Student: Which surface does this nanobody cover? The target is bacterial excinuclease ABC subunit C, possibly just one domain: MFYVYILLCSDGHLYAGFTEDLRSRLAKHEQGEIRSTKTRLPVKLVFFEGYINKYDALRREKYFKTSKGKTSLRTMLIETLG
The starting binder is: QVQLVESGGGLVQAGGSLRLSCAASGRTFSIDIMGWFRQAPGKEREFVAAINLNSGRTYYADSVKGRFTISRDNAKNTVYLQMNSLKPEDTAVYYCAASDKDRLSVLGGIYSYWGQGTQVTVSS

Co-folded model of the target and the binder:
């Protein structure tokens, strides 16, 4: 299973990531081992999707990194992000 | 709603210590992270420290590591900031902030609630 996940950072940034092991990857974020989020801790997982095919997951991660993808996330998560 | 009230600020000489407290009241059952920020005149608000109330994991800005310690009470509705070896550059208004696991705020990042602040002044 291939995961695309979204973190809300302490500064309001929405971080999109890809992993095969979501629990392990989230632990690394929280421990400050991921450079892109290290300066934005603590972070919270707000959304994830699972795909059987790796390239479907990677295409989805790429989409969520675009401004259109970020706008879609705010609509999808309207109750979570208030 | 959750309300946060800071206390313990004041005037202290360089090298001295202060202990800040932040008490949370209201619907506190869903608060999972509490922390401290500070803002000096003419500067942006900056992160100081945070604690996950459930796990006890702590987070510190590099500028305060080794000097400041964040802790929580057993009821998990009050956090403390022990500030040791204070320097003039630590002078700021210190704000308490809290994150709600059920309601987040993109504008405040993970922090949904903010206190009114307490002044800390470190004289040389």

Tutor: It covers target strand residues Leu8 and Lys44, loop residues Ser10, Leu41 and Pro42, and helix residues Glu30, Gln31, Thr80 and Leu81. Numbering is sequential along each chain. All structures and binding effects here are computed, not measured.

Student: Take the binder mutations D102H and V106S, in CDR3. Asp102 has no steady contact, while Val106 packs against target Leu81.

Tutor: The variant comes out ahead in the prediction and becomes the parent. His102 grazes target Thr80, and Ser106 brushes Gly12, Arg74 and Leu81. Such light contacts don't reveal which mutation helps.

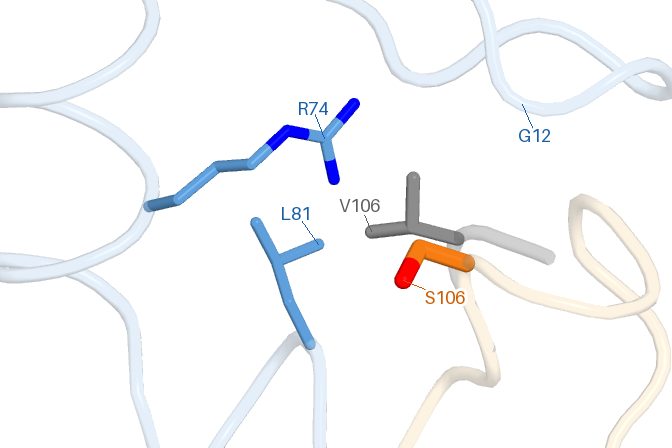
V106S beside target Gly12, Arg74 and Leu81, with the old side chain gray, the new orange and target residues blue. Throughout, dashed lines are the polar contacts of just the one model drawn; the text counts only contacts that most of the models share.

Student: What about Y59G with L104F? Tyr59, in CDR2, rests on target Leu41 and Pro42. Leu104 packs against Leu8 and Lys44 and makes a backbone hydrogen bond with Thr80.

Tutor: A large predicted loss, with no reliable pose. Glycine removes an aromatic surface and phenylalanine may crowd its site; either could be responsible.

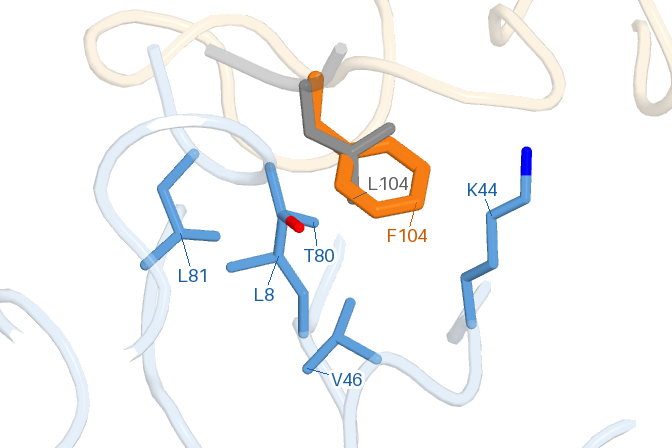
L104F with target Leu8, Lys44, Val46, Thr80 and Leu81.

Student: And I33L with I110N? Both isoleucines, in CDR1 and CDR3, touch target Pro42 and Lys44; Ile110 also covers Leu8 and Ser10.

Tutor: The modelled interface deteriorates sharply, and the binder's placement becomes uncertain. Asparagine puts a polar group on a largely hydrophobic patch, though leucine's different branching might also matter.

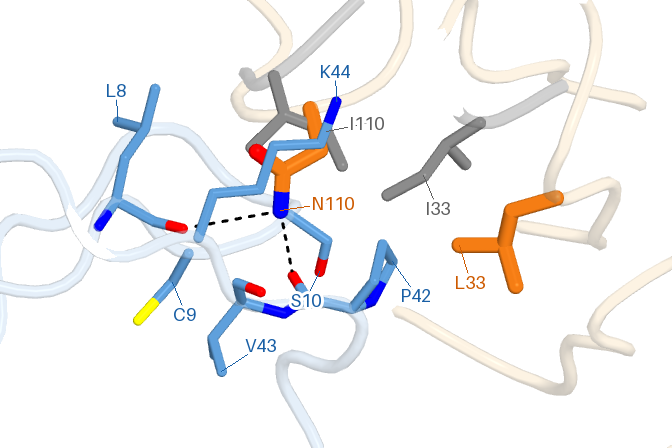
I110N and I33L with target Leu8, Cys9, Ser10, Pro42, Val43 and Lys44.

Student: G108A and G109F? Gly108 grazes target Ser10, and Gly109 skims the stretch from Leu8 to Gly12.

Tutor: This falls far behind in the prediction, without a dependable pose. A phenyl ring may not fit where the backbone runs so close to the target.

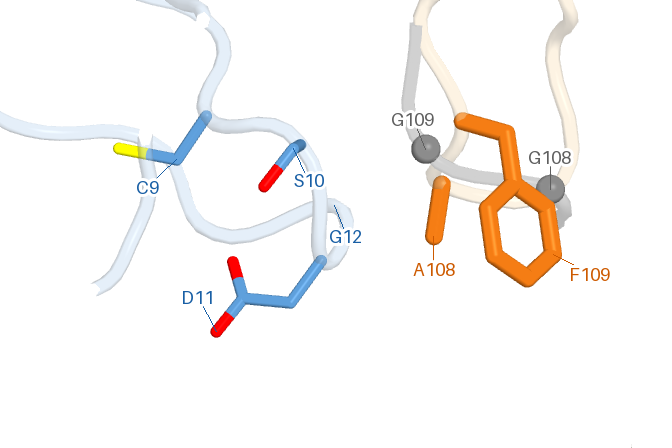
G109F and G108A with target Cys9, Ser10, Asp11 and Gly12.

Student: Suppose L104E and I110Y replace the two residues packing on target Leu8 and Lys44.

Tutor: The predicted loss is large, and no convincing complex forms. Charge at one position or bulk at the other could spoil the hydrophobic packing.

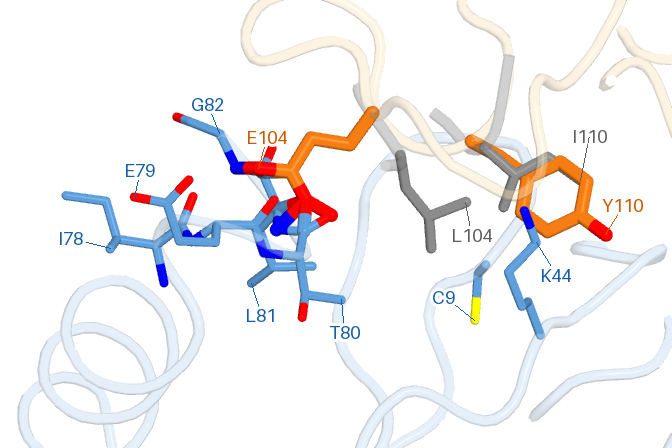
I110Y and L104E with target Cys9, Lys44 and Ile78 through Gly82.

Student: How about I33V and G109N? Ile33 sits on target Pro42 and Lys44, and Gly109 lies along the Ser10 loop.

Tutor: Far behind in the prediction, with no trustworthy pose. Position 109 may lack room for a side chain, but shortening Ile33 could also cost packing.

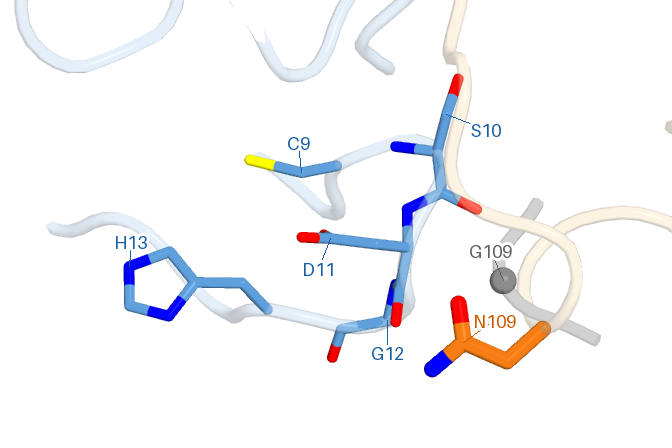
G109N laid onto the parent's pose, with target Cys9 through His13.

Student: And R103N with L104E? Arg103 lightly touches target Glu79 and Thr80, next to Leu104 on Leu8 and Lys44.

Tutor: The modelled interface deteriorates badly and the pose is unresolved. Both mutations make the loop more negative near Glu79, a plausible cause.

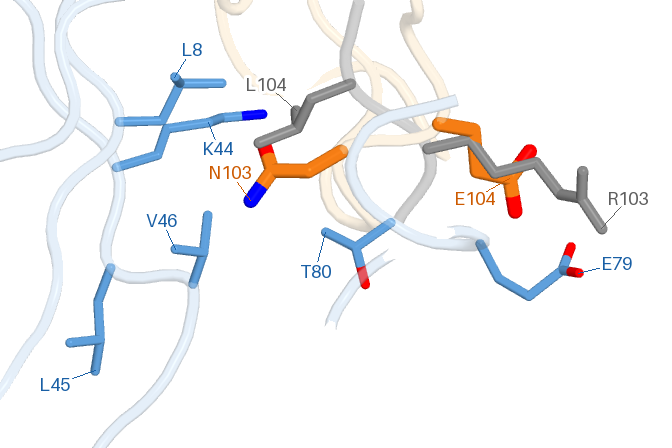
L104E and R103N laid onto the parent's pose, with target Leu8, Lys44, Leu45, Val46, Glu79 and Thr80.

Student: What do N54D and S99N do? Asn54, in CDR2, has no steady partner; Ser99, in CDR3, hydrogen-bonds to target Lys44.

Tutor: They bring a large predicted loss. Asp54 still has no partner, Asn99 only grazes Lys44, and binder Asp100 loses its backbone hydrogen bond to that lysine. This suggests, without isolating it, that serine's short reach matters.

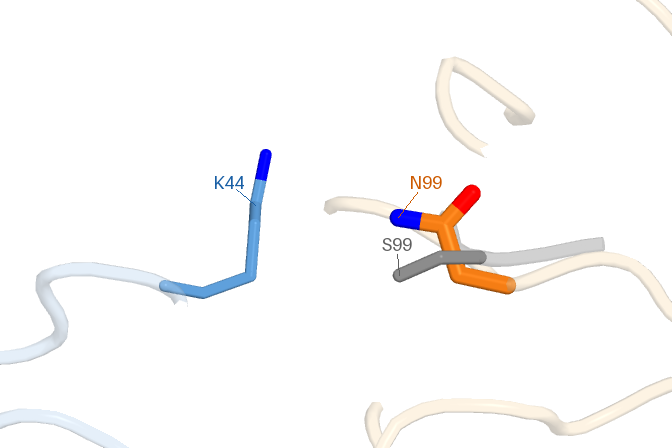
S99N with target Lys44.

Student: D32S and S106Y? Asp32, in CDR1, forms a salt bridge with target Lys44, and Ser106 brushes Gly12, Arg74 and Leu81.

Tutor: The variant comes out far behind in the prediction, lacking a credible pose. Serine cannot supply the charge, and tyrosine may be too bulky.

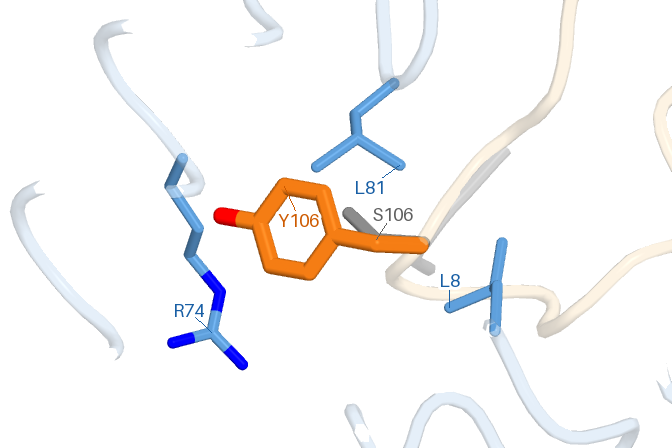
S106Y with target Leu8, Arg74 and Leu81.

Student: Then D32E and L104I, at that salt bridge and the packing on target Leu8 and Lys44?

Tutor: A heavy predicted loss, with no settled pose. Charge and hydrophobicity are preserved, so side-chain length or branching probably matters.

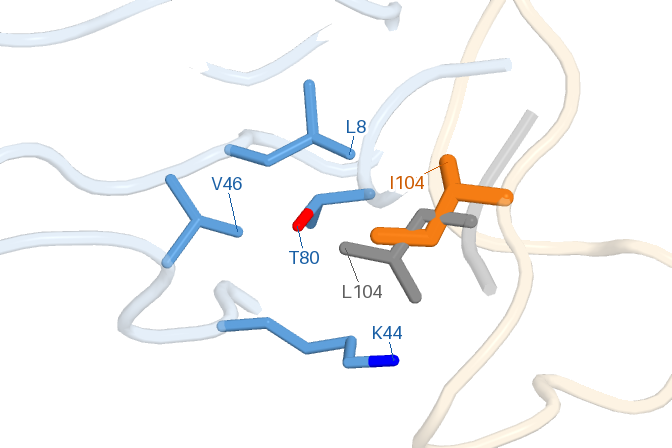
L104I with target Leu8, Lys44, Val46 and Thr80.

Student: What about F29D and L104P? Phe29, in CDR1, has no steady contact; Leu104 has its packing and its backbone bond to target Thr80.

Tutor: The modelled interface improves, and this becomes the parent. Asp29 has no steady contact either. Pro104, lacking an amide hydrogen, gives up the bond but packs on target Leu8, Lys44 and Thr80. Binder Ser105 now packs against Leu81 and hydrogen-bonds to its backbone, while binder Ile110 trades Lys44 packing for a backbone bond with Ser10. Proline may set a favorable loop shape, though Asp29 could contribute.

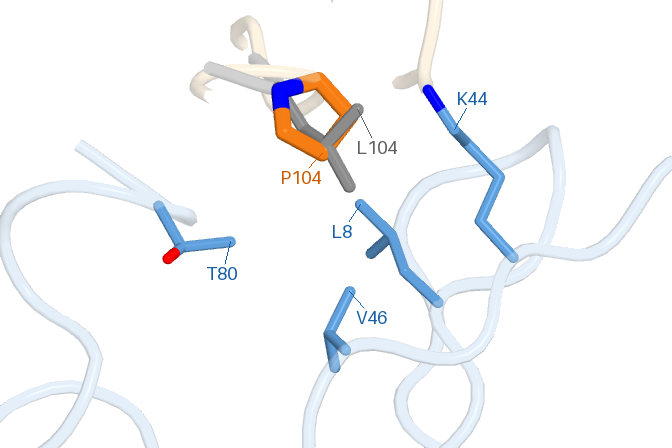
L104P with target Leu8, Lys44, Val46 and Thr80.

Student: D32E with Y59K? Asp32 pairs with target Lys44, and Tyr59 covers Leu41 and Pro42.

Tutor: The predicted loss is large, the pose uncertain. Lysine is a poor substitute for a flat ring, and glutamate may overreach.

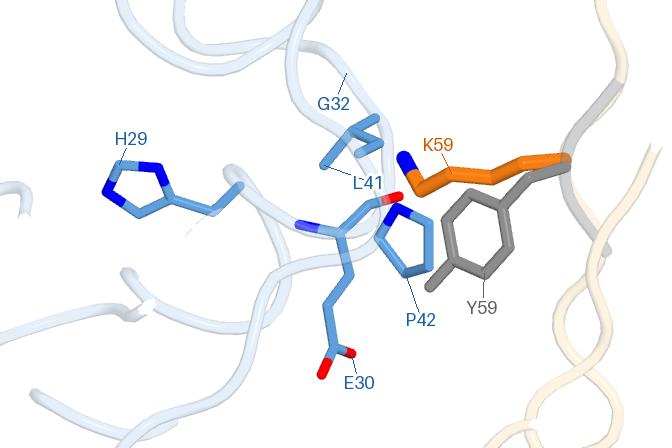
Y59K laid onto the parent's pose, with target His29, Glu30, Gly32, Leu41 and Pro42.

Student: And D32P alone, at the salt bridge to target Lys44?

Tutor: It lands far behind in the prediction, with no reliable pose. That isolates position 32, though proline may distort CDR1 as well as removing the charge.

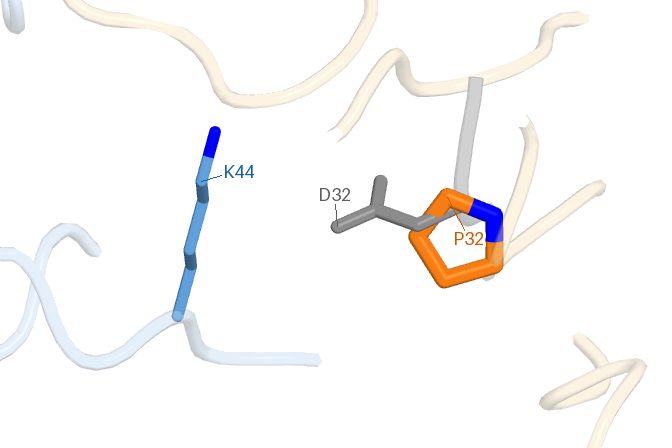
D32P with target Lys44.

Student: H102N? His102 only grazes target Glu79 and Thr80.

Tutor: The modelled interface deteriorates greatly. Asn102 makes no steady contact. Histidine evidently matters more than its faint contacts explain.

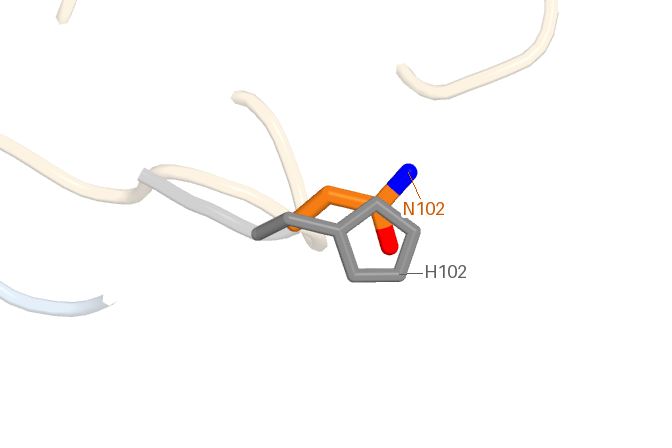
H102N, with no target residue close enough to draw.

Student: What of S105I? Ser105 packs on target Leu81 and hydrogen-bonds to its backbone.

Tutor: A large predicted loss. Ile105 loses steady contact, and binder Ser106 picking up Leu81 packing and a hydrogen bond to Arg74 doesn't compensate. The site seems to suit a small hydroxyl side chain.

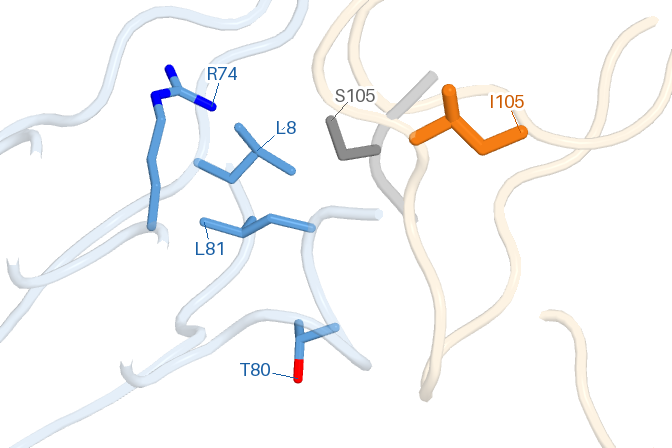
S105I with target Leu8, Arg74, Thr80 and Leu81.

Student: S99V and I110V? Ser99 bonds to target Lys44; Ile110 packs on Leu8 and Ser10 and bonds to the latter's backbone.

Tutor: Far behind in the prediction, with no dependable pose. Losing the hydroxyl, trimming the packing, or both could account for it.

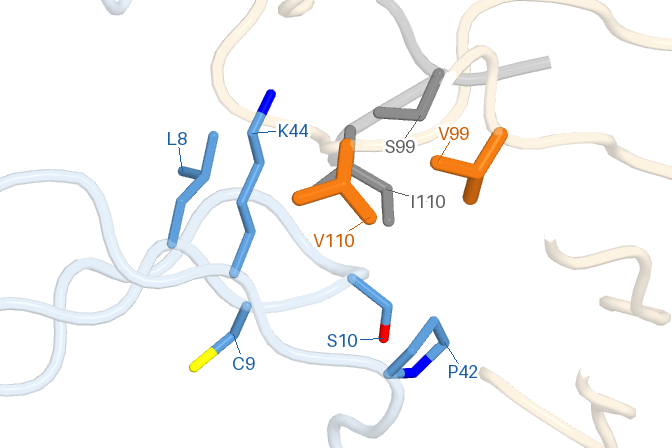
I110V and S99V with target Leu8, Cys9, Ser10, Pro42 and Lys44.

Student: And R57P with G108S? Arg57, in CDR2, packs on target Glu30 and Gln31 and hydrogen-bonds to Glu30's backbone. Gly108 brushes Ser10.

Tutor: The prediction is essentially unchanged, so the parent stays. Pro57 just grazes Glu30, and Ser108 still brushes Ser10. Arginine's contacts look dispensable, unless serine offsets their loss.

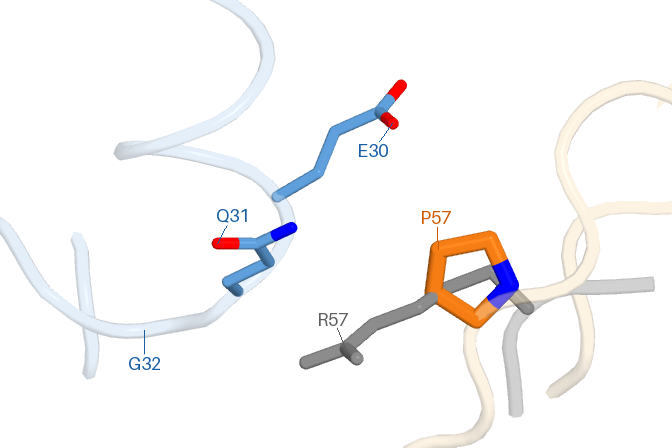
R57P with target Glu30, Gln31 and Gly32.

Student: What about G108D, at that light contact with target Ser10?

Tutor: A predicted gain, making this the parent. Asp108 still only brushes Ser10, so the contacts don't explain it. Position 108 does accept a side chain, which points toward G109F in the earlier double mutation.

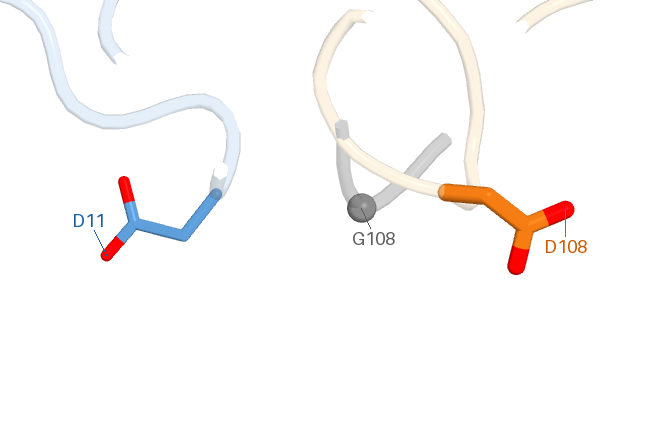
G108D with target Asp11.

Student: A50G and S99W? Ala50, in CDR2, packs on target Pro42, and Ser99 bonds to Lys44.

Tutor: The modelled interface deteriorates severely, leaving no convincing pose. Tryptophan probably crowds Lys44, while glycine removes a methyl contact.

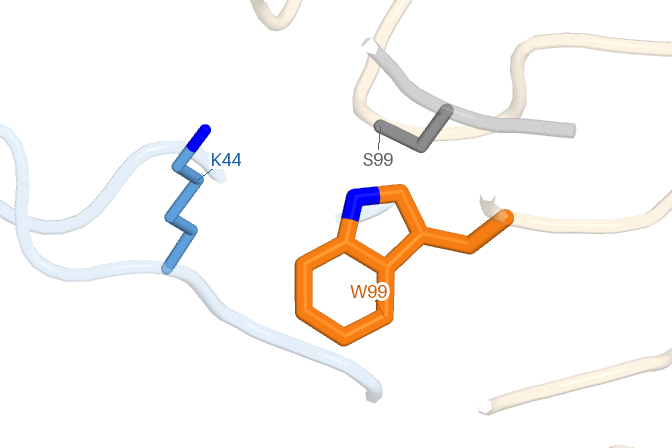
S99W with target Lys44.

Student: Which design is best overall?

Tutor: The one carrying F29D, D102H, L104P, V106S and G108D. It comes out far ahead of the start in the prediction, with a moderately confident interface: QVQLVESGGGLVQAGGSLRLSCAASGRTDSIDIMGWFRQAPGKEREFVAAINLNSGRTYYADSVKGRFTISRDNAKNTVYLQMNSLKPEDTAVYYCAASDKHRPSSLDGIYSYWGQGTQVTVSS

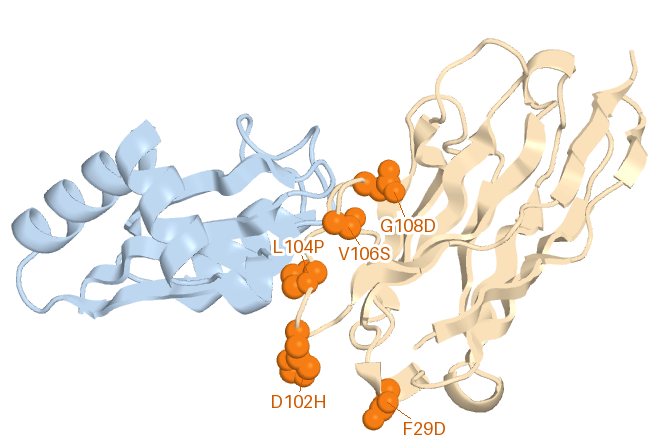
The final complex, target pale blue and binder pale orange, with side chains that differ from the start as orange spheres.

Student: So what does this target want from a binder?

Tutor: The predictions favor surrounding target Lys44 with a short acid at binder position 32, a small hydroxyl at 99 and the backbone of Asp100. They favor nonpolar packing on target Leu41 and Pro42 from binder Tyr59, with Ile33 and Ala50 also on Pro42, and on target Leu8 from Pro104 and Ile110. Binder Ser105 suits target Leu81, and binder Arg103 ends up in a salt bridge with Glu79. His102 and Asp108 are favored for unclear reasons.

The predictions argue against proline at 32, asparagine at 102 and isoleucine at 105. Side chains at 109, bulk at 99, charge at 104 and replacements for Tyr59, Ile33 or Ile110 also look risky, though that evidence comes only from paired mutations.